The target is ribonuclease P protein subunit p20 from Rhabditomorpha.

Target sequence: MTGRFDPAKQSVKKRPPTKVSARNQFYVKKKTCLAQQTKRIEELLQKEFDEVYVHGLGASLNKALTLVLELQRRSNGTLMADIQTSTVNVTDDIYSLSDEAEAGERSRPLSAVHVKLYIGVR

Starting binder: FNFNLAFALKMASQFSSAQLDALLQFMRSVDIVMDAMEEDGEGSEEERREALSNVKATFEALKRALEASGMSEEAKTFLESAKDQIKALE

In silico complex, binder last:
Amino acid sequence: MTGRFDPAKQSVKKRPPTKVSARNQFYVKKKTCLAQQTKRIEELLQKEFDEVYVHGLGASLNKALTLVLELQRRSNGTLMADIQTSTVNVTDDIYSLSDEAEAGERSRPLSAVHVKLYIGVR
Amino acid sequence: FNFNLAFALKMASQFSSAQLDALLQFMRSVDIVMDAMEEDGEGSEEERREALSNVKATFEALKRALEASGMSEEAKTFLESAKDQIKALE
Repeated sequence: MTGRFDPAKQSVKKRPPTKVSARNQFYVKKKTCLAQQTKRIEELLQKEFDEVYVHGLGASLNKALTLVLELQRRSNGTLMADIQTSTVNVTDDIYSLSDEAEAGERSRPLSAVHVKLYIGVR
Repeated sequence: FNFNLAFALKMASQFSSAQLDALLQFMRSVDIVMDAMEEDGEGSEEERREALSNVKATFEALKRALEASGMSEEAKTFLESAKDQIKALE
């Protein structure tokens, strides 16, 4: 019996993706409330920042796109979006819980979108 | 359920207010059906059916909005892919 995952003998801990830590950086999750984030981002662009960044990774790509589209719709064409797509490698740690299990790291690709939002009329 | 994100954003930058609204309603209905499909319980079957019906309705509204202004090849490809993915959910 070799090579199989066994929760009693192995543990997987997913490393979080590397994030930019700032108040103008938004990572969209599946459960993100779009109405609340729309309002928050509009406030930040009005009061604190010249630009805001929205990121969607993996399963959250559709929700990140929807957020950007809603912000553009509410802005009546004044909000500009510069879009970049990427593949982000995410490293999972495999921990041995017994002498018979192997430990290691695994890397897997994750699709990502990165959107710079700013007011472009001026 | 996956869309060409770069195309969707390019479409949004070139669309009328009505076309953008139709796209948003479609994208929101897709989010709802995707959430319903993740659940493992039989208690969500009615939610799943309603969500799928809504996706079909918003898809037809989006298709109509795009047809009214003439469709690019990218728009046709997007709609065909969405149609196939909706059928896969049935």

All structures and binding effects described here are computed predictions, not experimental findings.

The first step changes the binder's F to Y at position 3, M to N at 27 and E to D at 38. F3 grazes the target's N62, M27 rests on its L65, and E38 pairs with its K30. Predicted binding is stronger, and all three replacements carry forward. Y3 has no lasting contact and D38 keeps the salt bridge, while N27 hydrogen-bonds to target N62 and T66, and the binder's D31 also bonds to T66. This polar network may explain the gain.

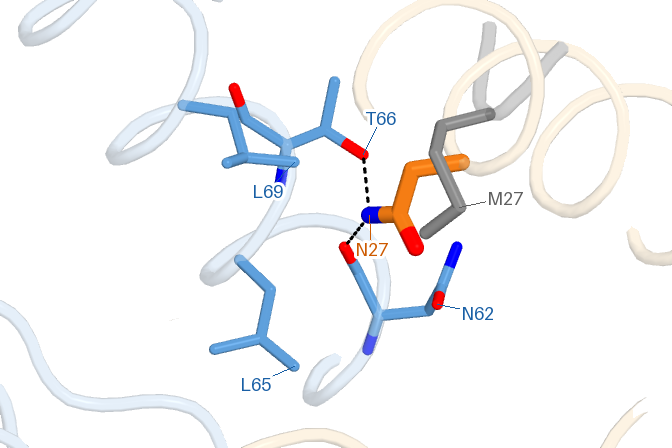
M to N at position 27 beside target N62, L65, T66 and L69, with the old side chain gray, the new one orange and the target blue. These views use one predicted model apiece and draw its polar contacts as dashes; the text goes by what most predictions agree on, which may be fewer bonds.

Next come L to A at 24, which touches target L69, E70 and R73, and N to Y at 27, within that network. Computed binding goes down. A24 loses E70, and Y27 lies against T66 and L69 without the hydrogen bonds, so the ring probably disrupts the polar fit.

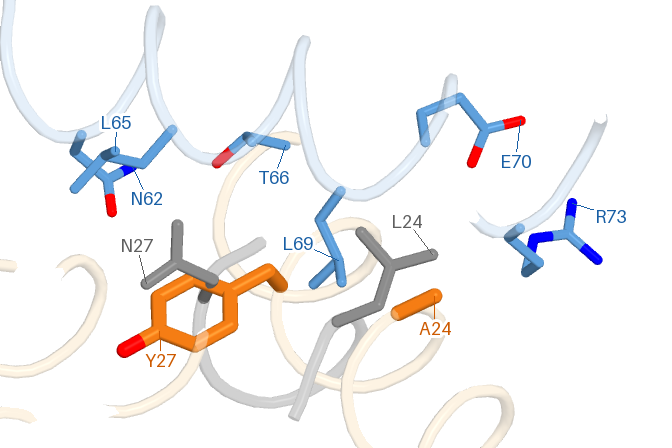
N to Y at 27 and L to A at 24, with target N62, T66, L69 and R73.

Step three makes K to L at 10, V to A at 30 and M to A at 34. K10 brushes target I83, V30 leans on N62, and M34 skims it. The design underperforms in silico. L10 settles against I83, but neither alanine reaches the target, perhaps leaving N62 less supported.

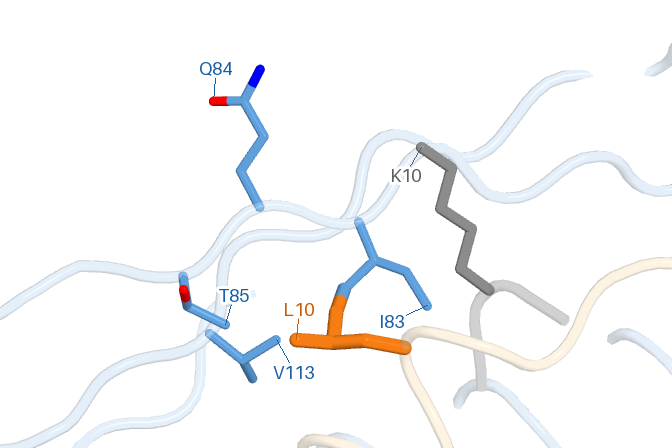
K to L at 10, near target I83 and T85.

L to I at 5 and 9 accompanies L to N at 24. Together these leucines cover the target's L65, L69 and I83, with L24 also reaching E70 and R73. The variant is predicted to bind far worse. No reliable complex emerges, so I can only suspect that branching near the backbone and a polar amide spoil the hydrophobic fit.

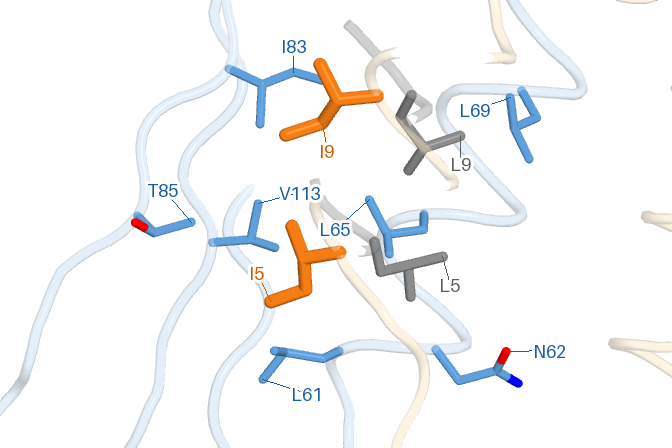
L to I at 5 and 9, with target L65, L69 and I83.

Step five makes L to A at 9, 20 and 24. L20 touches target R73, while the other two share L69. The result is far inferior by the score. Its placement is uncertain, plausibly because so much nonpolar surface disappears at once.

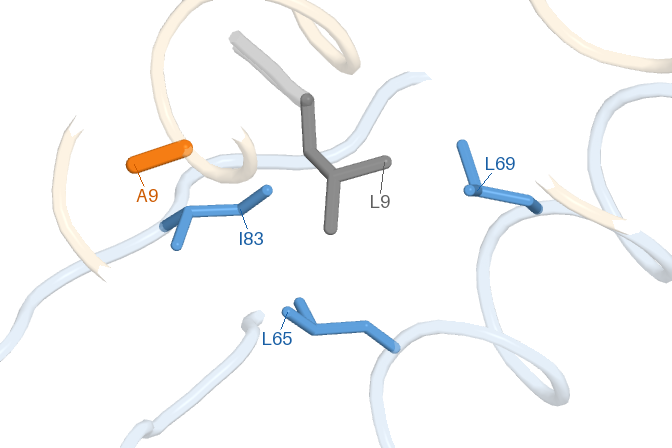
L to A at 9, with target L65, L69 and I83.

Now the replacements are L to V at 20 and L to Y at 24, both against target R73, and V to T at 30, against N62. Predicted binding is weaker. V20 leaves R73, Y24 spreads onto T66, and T30 bonds to N62. The binder's R28 loses its salt bridge to target E70, and its L9 loses L69, which may outweigh the additions.

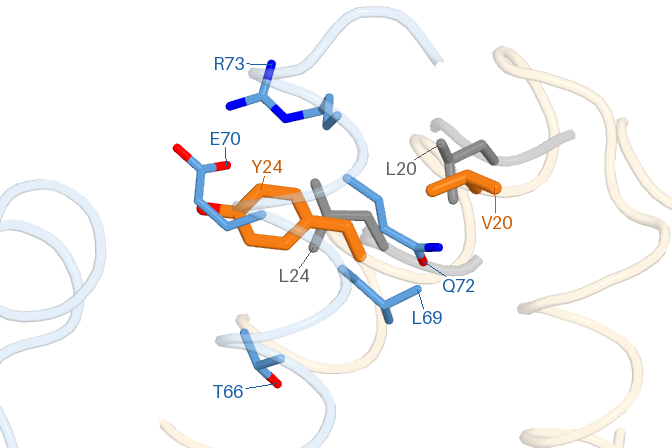
L to Y at 24 and L to V at 20, with target T66, L69, E70 and R73.

Step seven tries S to N at 17, which has no persistent partner, and M to Q at 34, which skims target N62. Computed binding is essentially unchanged, and neither is kept. Both new residues remain just as peripheral.

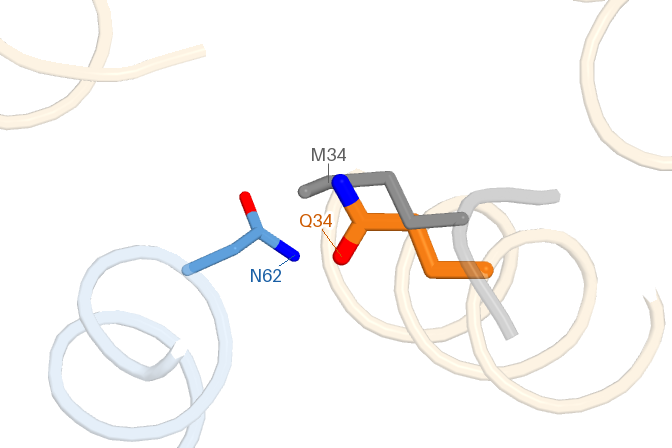
M to Q at 34, near target N62.

N to F at 2 comes with L to F at 9. N2 hydrogen-bonds to target S111, and L9 sits among L65, L69 and I83. The variant is about level by the score and is not adopted. F2 makes no regular contact, while F9 trades L69 for V68, suggesting this patch has room for a ring.

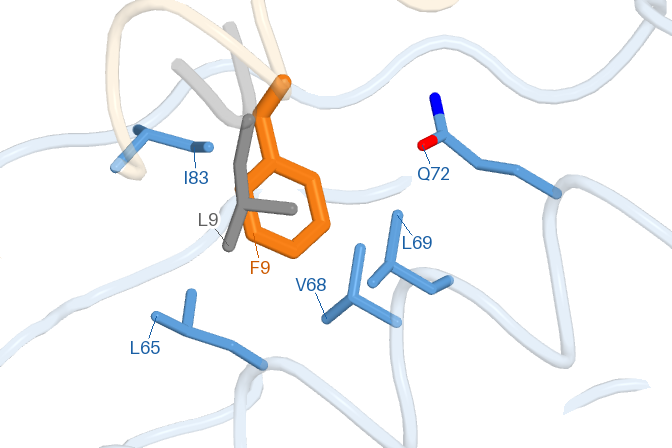
L to F at 9, with target L65, V68, L69 and I83.

Step nine combines A to L at 12, L to Q at 23 and N to Y at 27. All three old residues meet target L69, A12 only faintly, and N27 also bonds to N62 and T66. This is predicted to bind worse. L12 finds no partner, Q23 scarcely reaches L69, and Y27 retains only a backbone bond to N62 while touching L65 and L69. Again tyrosine seems to disturb the polar network.

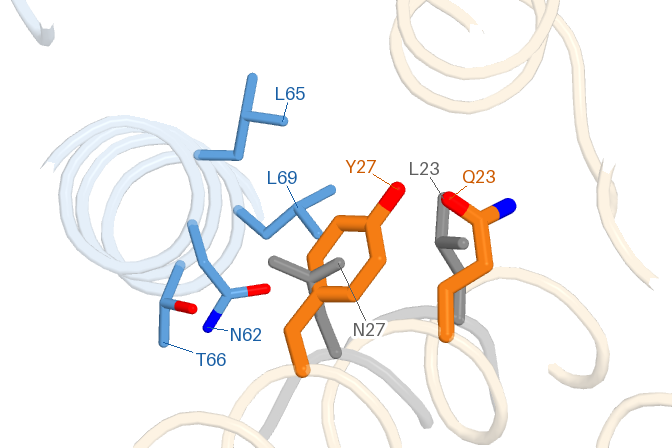
N to Y at 27 and L to Q at 23, with target N62, L65, T66 and L69.

Then come L to M at 9, on the hydrophobic patch, and R to Q at 28, which pairs with target E70 but lies near the like-charged R73. Computed binding goes down. M9 holds only I83 and Q28 just brushes T66, so reduced packing or the missing salt bridge could be responsible.

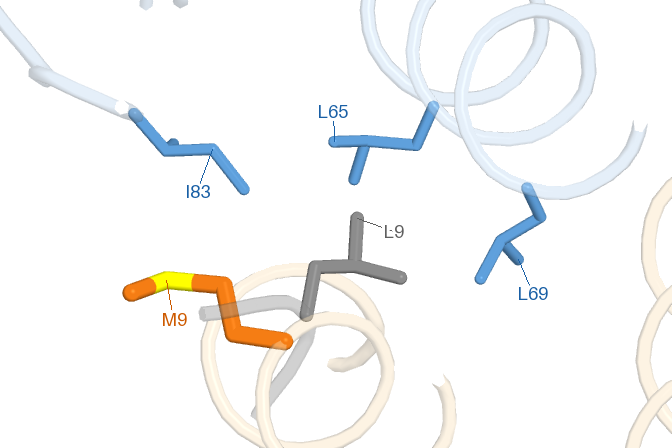
L to M at 9, with target L65, L69 and I83.

Step eleven makes N to M at 2, Y to W at 3 and N to I at 27. Y3 has no regular partner, whereas N2 bonds to target S111 and N27 to N62 and T66. Predicted binding is much weaker. With no trustworthy complex to inspect, the cause stays open.

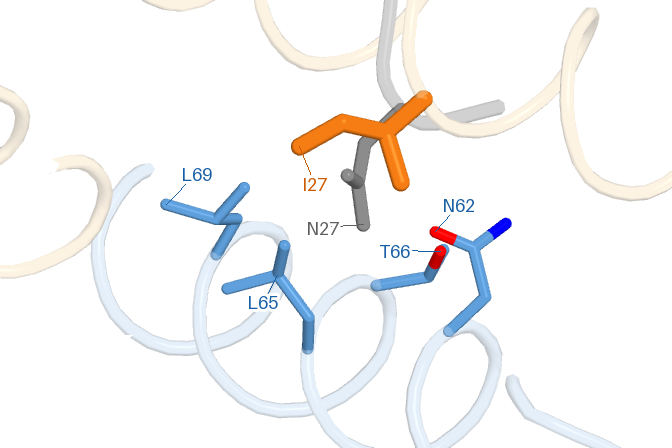
N to I at 27, with target N62, L65, T66 and L69.

N to M at 27 is paired with D to N at 31. Both old residues bond to target N62 and T66, and D31 also to the K63 backbone. The pair outperforms the best design so far in silico and is kept. M27 returns to L65, with a backbone bond to N62, and N31 preserves the aspartate's contacts. Possibly a neutral amide at 31 serves the polar site well enough for 27 to be hydrophobic again.

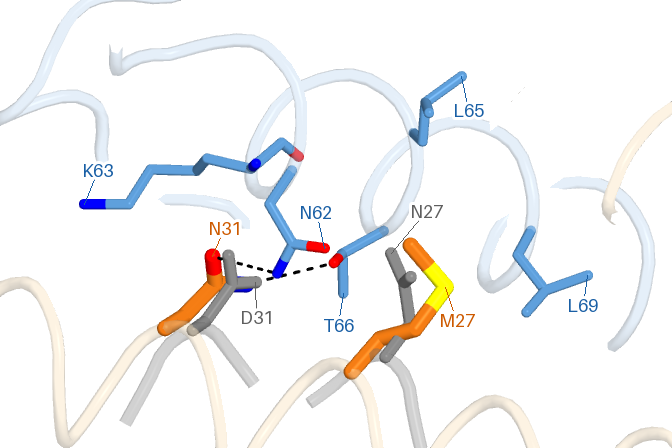
D to N at 31 and N to M at 27, with target N62, K63, L65 and T66.

Step thirteen makes N to P at 4, which has no partner, and L to Q at 5 and 20, which touch target L65 and R73 respectively. The design is superior by the score, and all three stay. Q5 bonds to N62 and Q20 still lies along R73. The binder's F1, Y3 and A6 gain target T85, L61 and L65 respectively. P4 makes no contact but, at the start of the first helix, may help seat this segment.

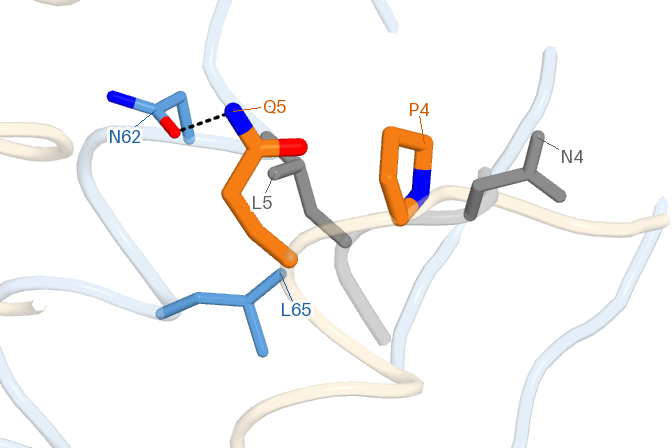
L to Q at 5 and N to P at 4, with target N62 and L65.

Next are Q to H at 5, on target N62, with S to Q at 17 and F to Y at 59, neither in contact. The variant underperforms in silico. Q17 grazes target R73 and N76, and Y59 touches nothing there. H5 keeps the hydrogen bond but not the packing, and the binder's A6 leaves L65, hinting that the ring fits less snugly.

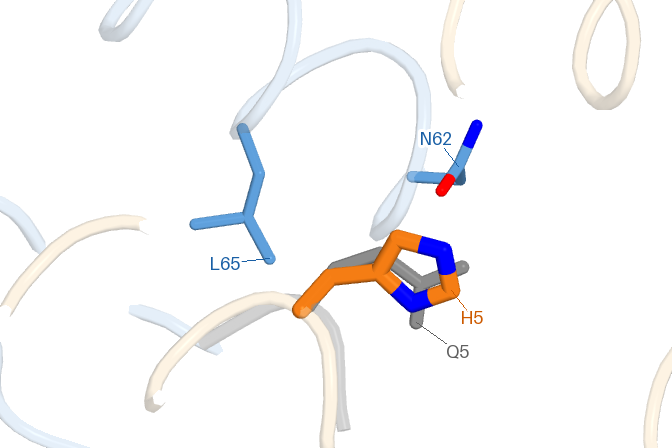
Q to H at 5, with target N62 and L65.

Step fifteen makes D to E at 21, paired with target R73, and N to E at 31, bonded to N62, K63 and T66. Computed binding goes down sharply. E21 keeps its salt bridge, but E31 merely rests on K63, and the binder's D35 loses its pairing with that lysine. Since aspartate makes the bonds at 31 too, length is a likelier problem than charge.

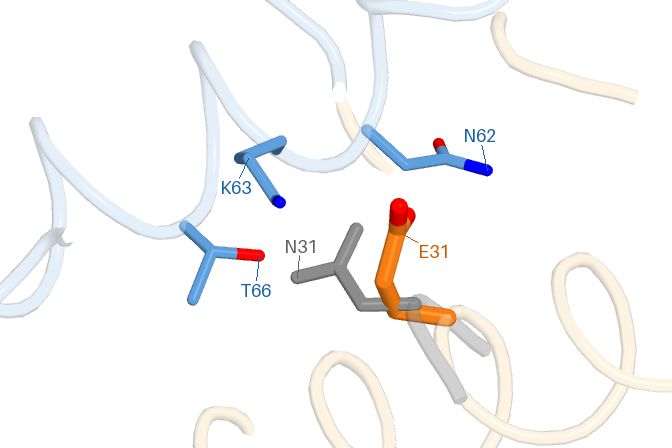
N to E at 31, with target N62, K63 and T66.

K to L at 10, against target I83, joins Q to Y at 20 and D to A at 21, both on R73. Predicted binding is weaker. Y20 reaches L69, but L10 and A21 lose their partners, and the binder shifts, breaking the bond from its Q5 to target N62. The ring or the lost salt bridge might drive that movement.

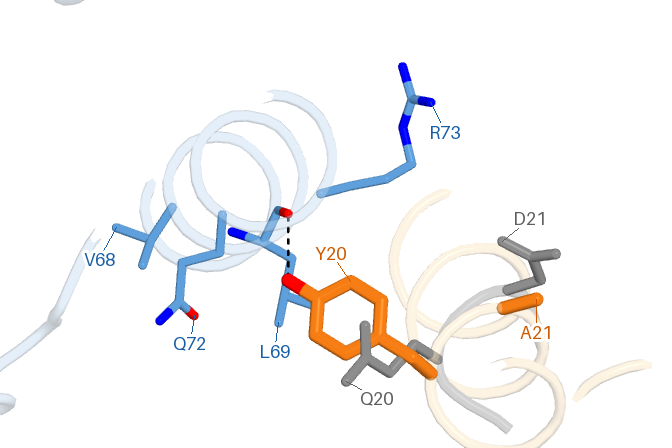
Q to Y at 20 and D to A at 21, with target L69 and R73.

Step seventeen makes Q to R at 20, beside target R73, and M to K at 27, on N62, L65 and T66. The result is inferior by the score. K27 adds a bond to N62, but R20 disengages and the binder's D21 loses R73, consistent with repulsion between the arginines.

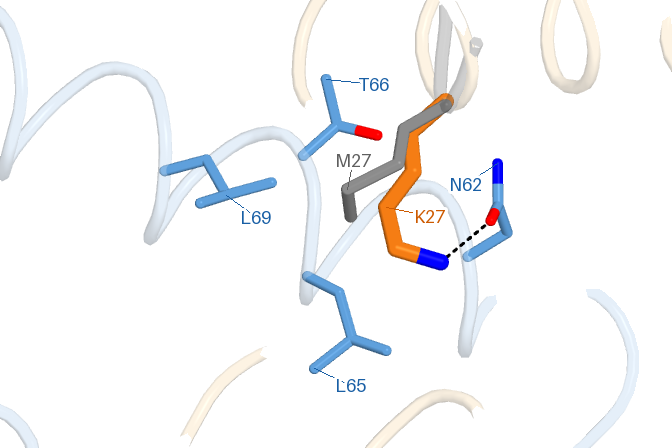
M to K at 27, with target N62, L65, T66 and L69.

Then come F to L at 1, D to N at 21 and L to M at 23. F1 spans target L61, T85 and S111, D21 pairs with R73, and L23 touches L69. This is predicted to bind worse. M23 keeps L69, but L1 retains only S111 and N21 hardly meets R73, so lost ring surface and lost charge are both suspects.

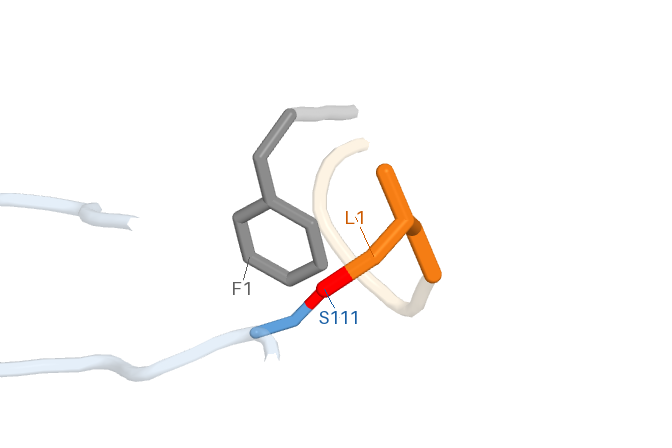
F to L at 1 beside target S111, with the old binder laid onto the new pose.

Step nineteen makes Q to S at 20, L to M at 24 and V to T at 30, which touch target R73, L69 and N62 respectively. Computed binding goes down. S20 bonds to R73 through backbone, M24 extends to E70 and R73, and T30 stays on N62. The binder's M34 leaves target A59, but the contacts offer no clear explanation.

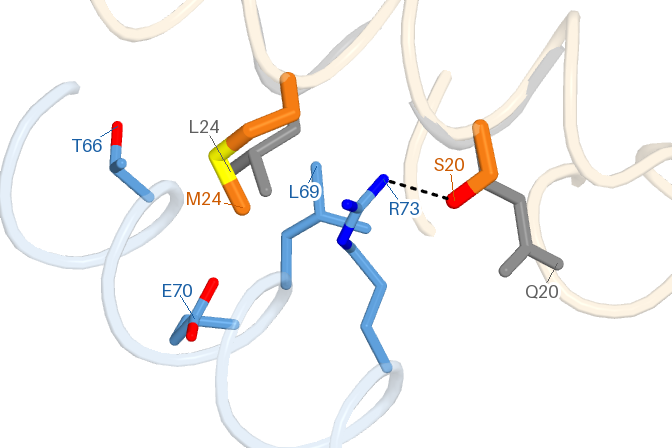
L to M at 24 and Q to S at 20, with target L69, E70 and R73.

The best design overall comes from step thirteen and carries Y3, P4, Q5, Q20, N31 and D38. Its modelled interface is confident, and its predicted binding is far stronger than the starting binder's.

Final binder: FNYPQAFALKMASQFSSAQQDALLQFMRSVNIVMDAMDEDGEGSEEERREALSNVKATFEALKRALEASGMSEEAKTFLESAKDQIKALE

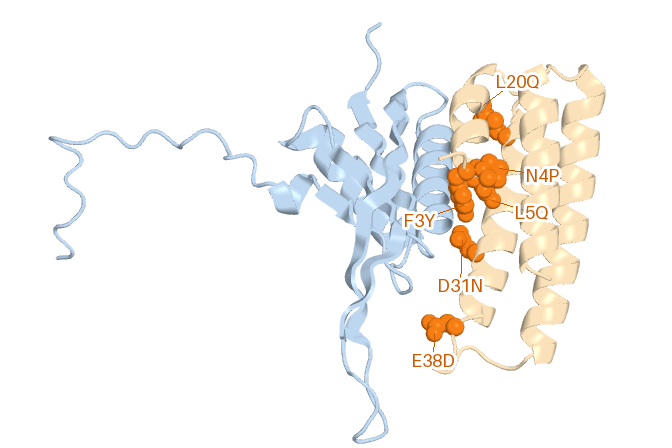
The final complex, with the target pale blue, the binder pale orange and side chains that differ from the start as orange spheres.

Because the replacements came in groups, individual preferences remain inferences. The predictions favor hydrophobic cover for the target's L65, L69 and I83, supplied by the binder's A6, L9, L23, L24 and M27, with phenylalanine apparently tolerated at 9. Rings at binder positions 1 and 3 extend that cover to target L61.

Around target N62, K63 and T66, they favor a short hydrogen-bonding residue at binder position 31, with asparagine in the best design, supported by glutamine at 5. Complementary charges line the edge: binder D21 meets target R73, R28 meets E70, and D35 meets K63, while neutral Q20 lies along R73.

The predictions argue against stripping several leucines at once, lengthening 31 to glutamate, putting tyrosine, isoleucine or lysine at 27, removing the charge at 21 or 28, and placing a positive side chain at 20 beside the target's R73.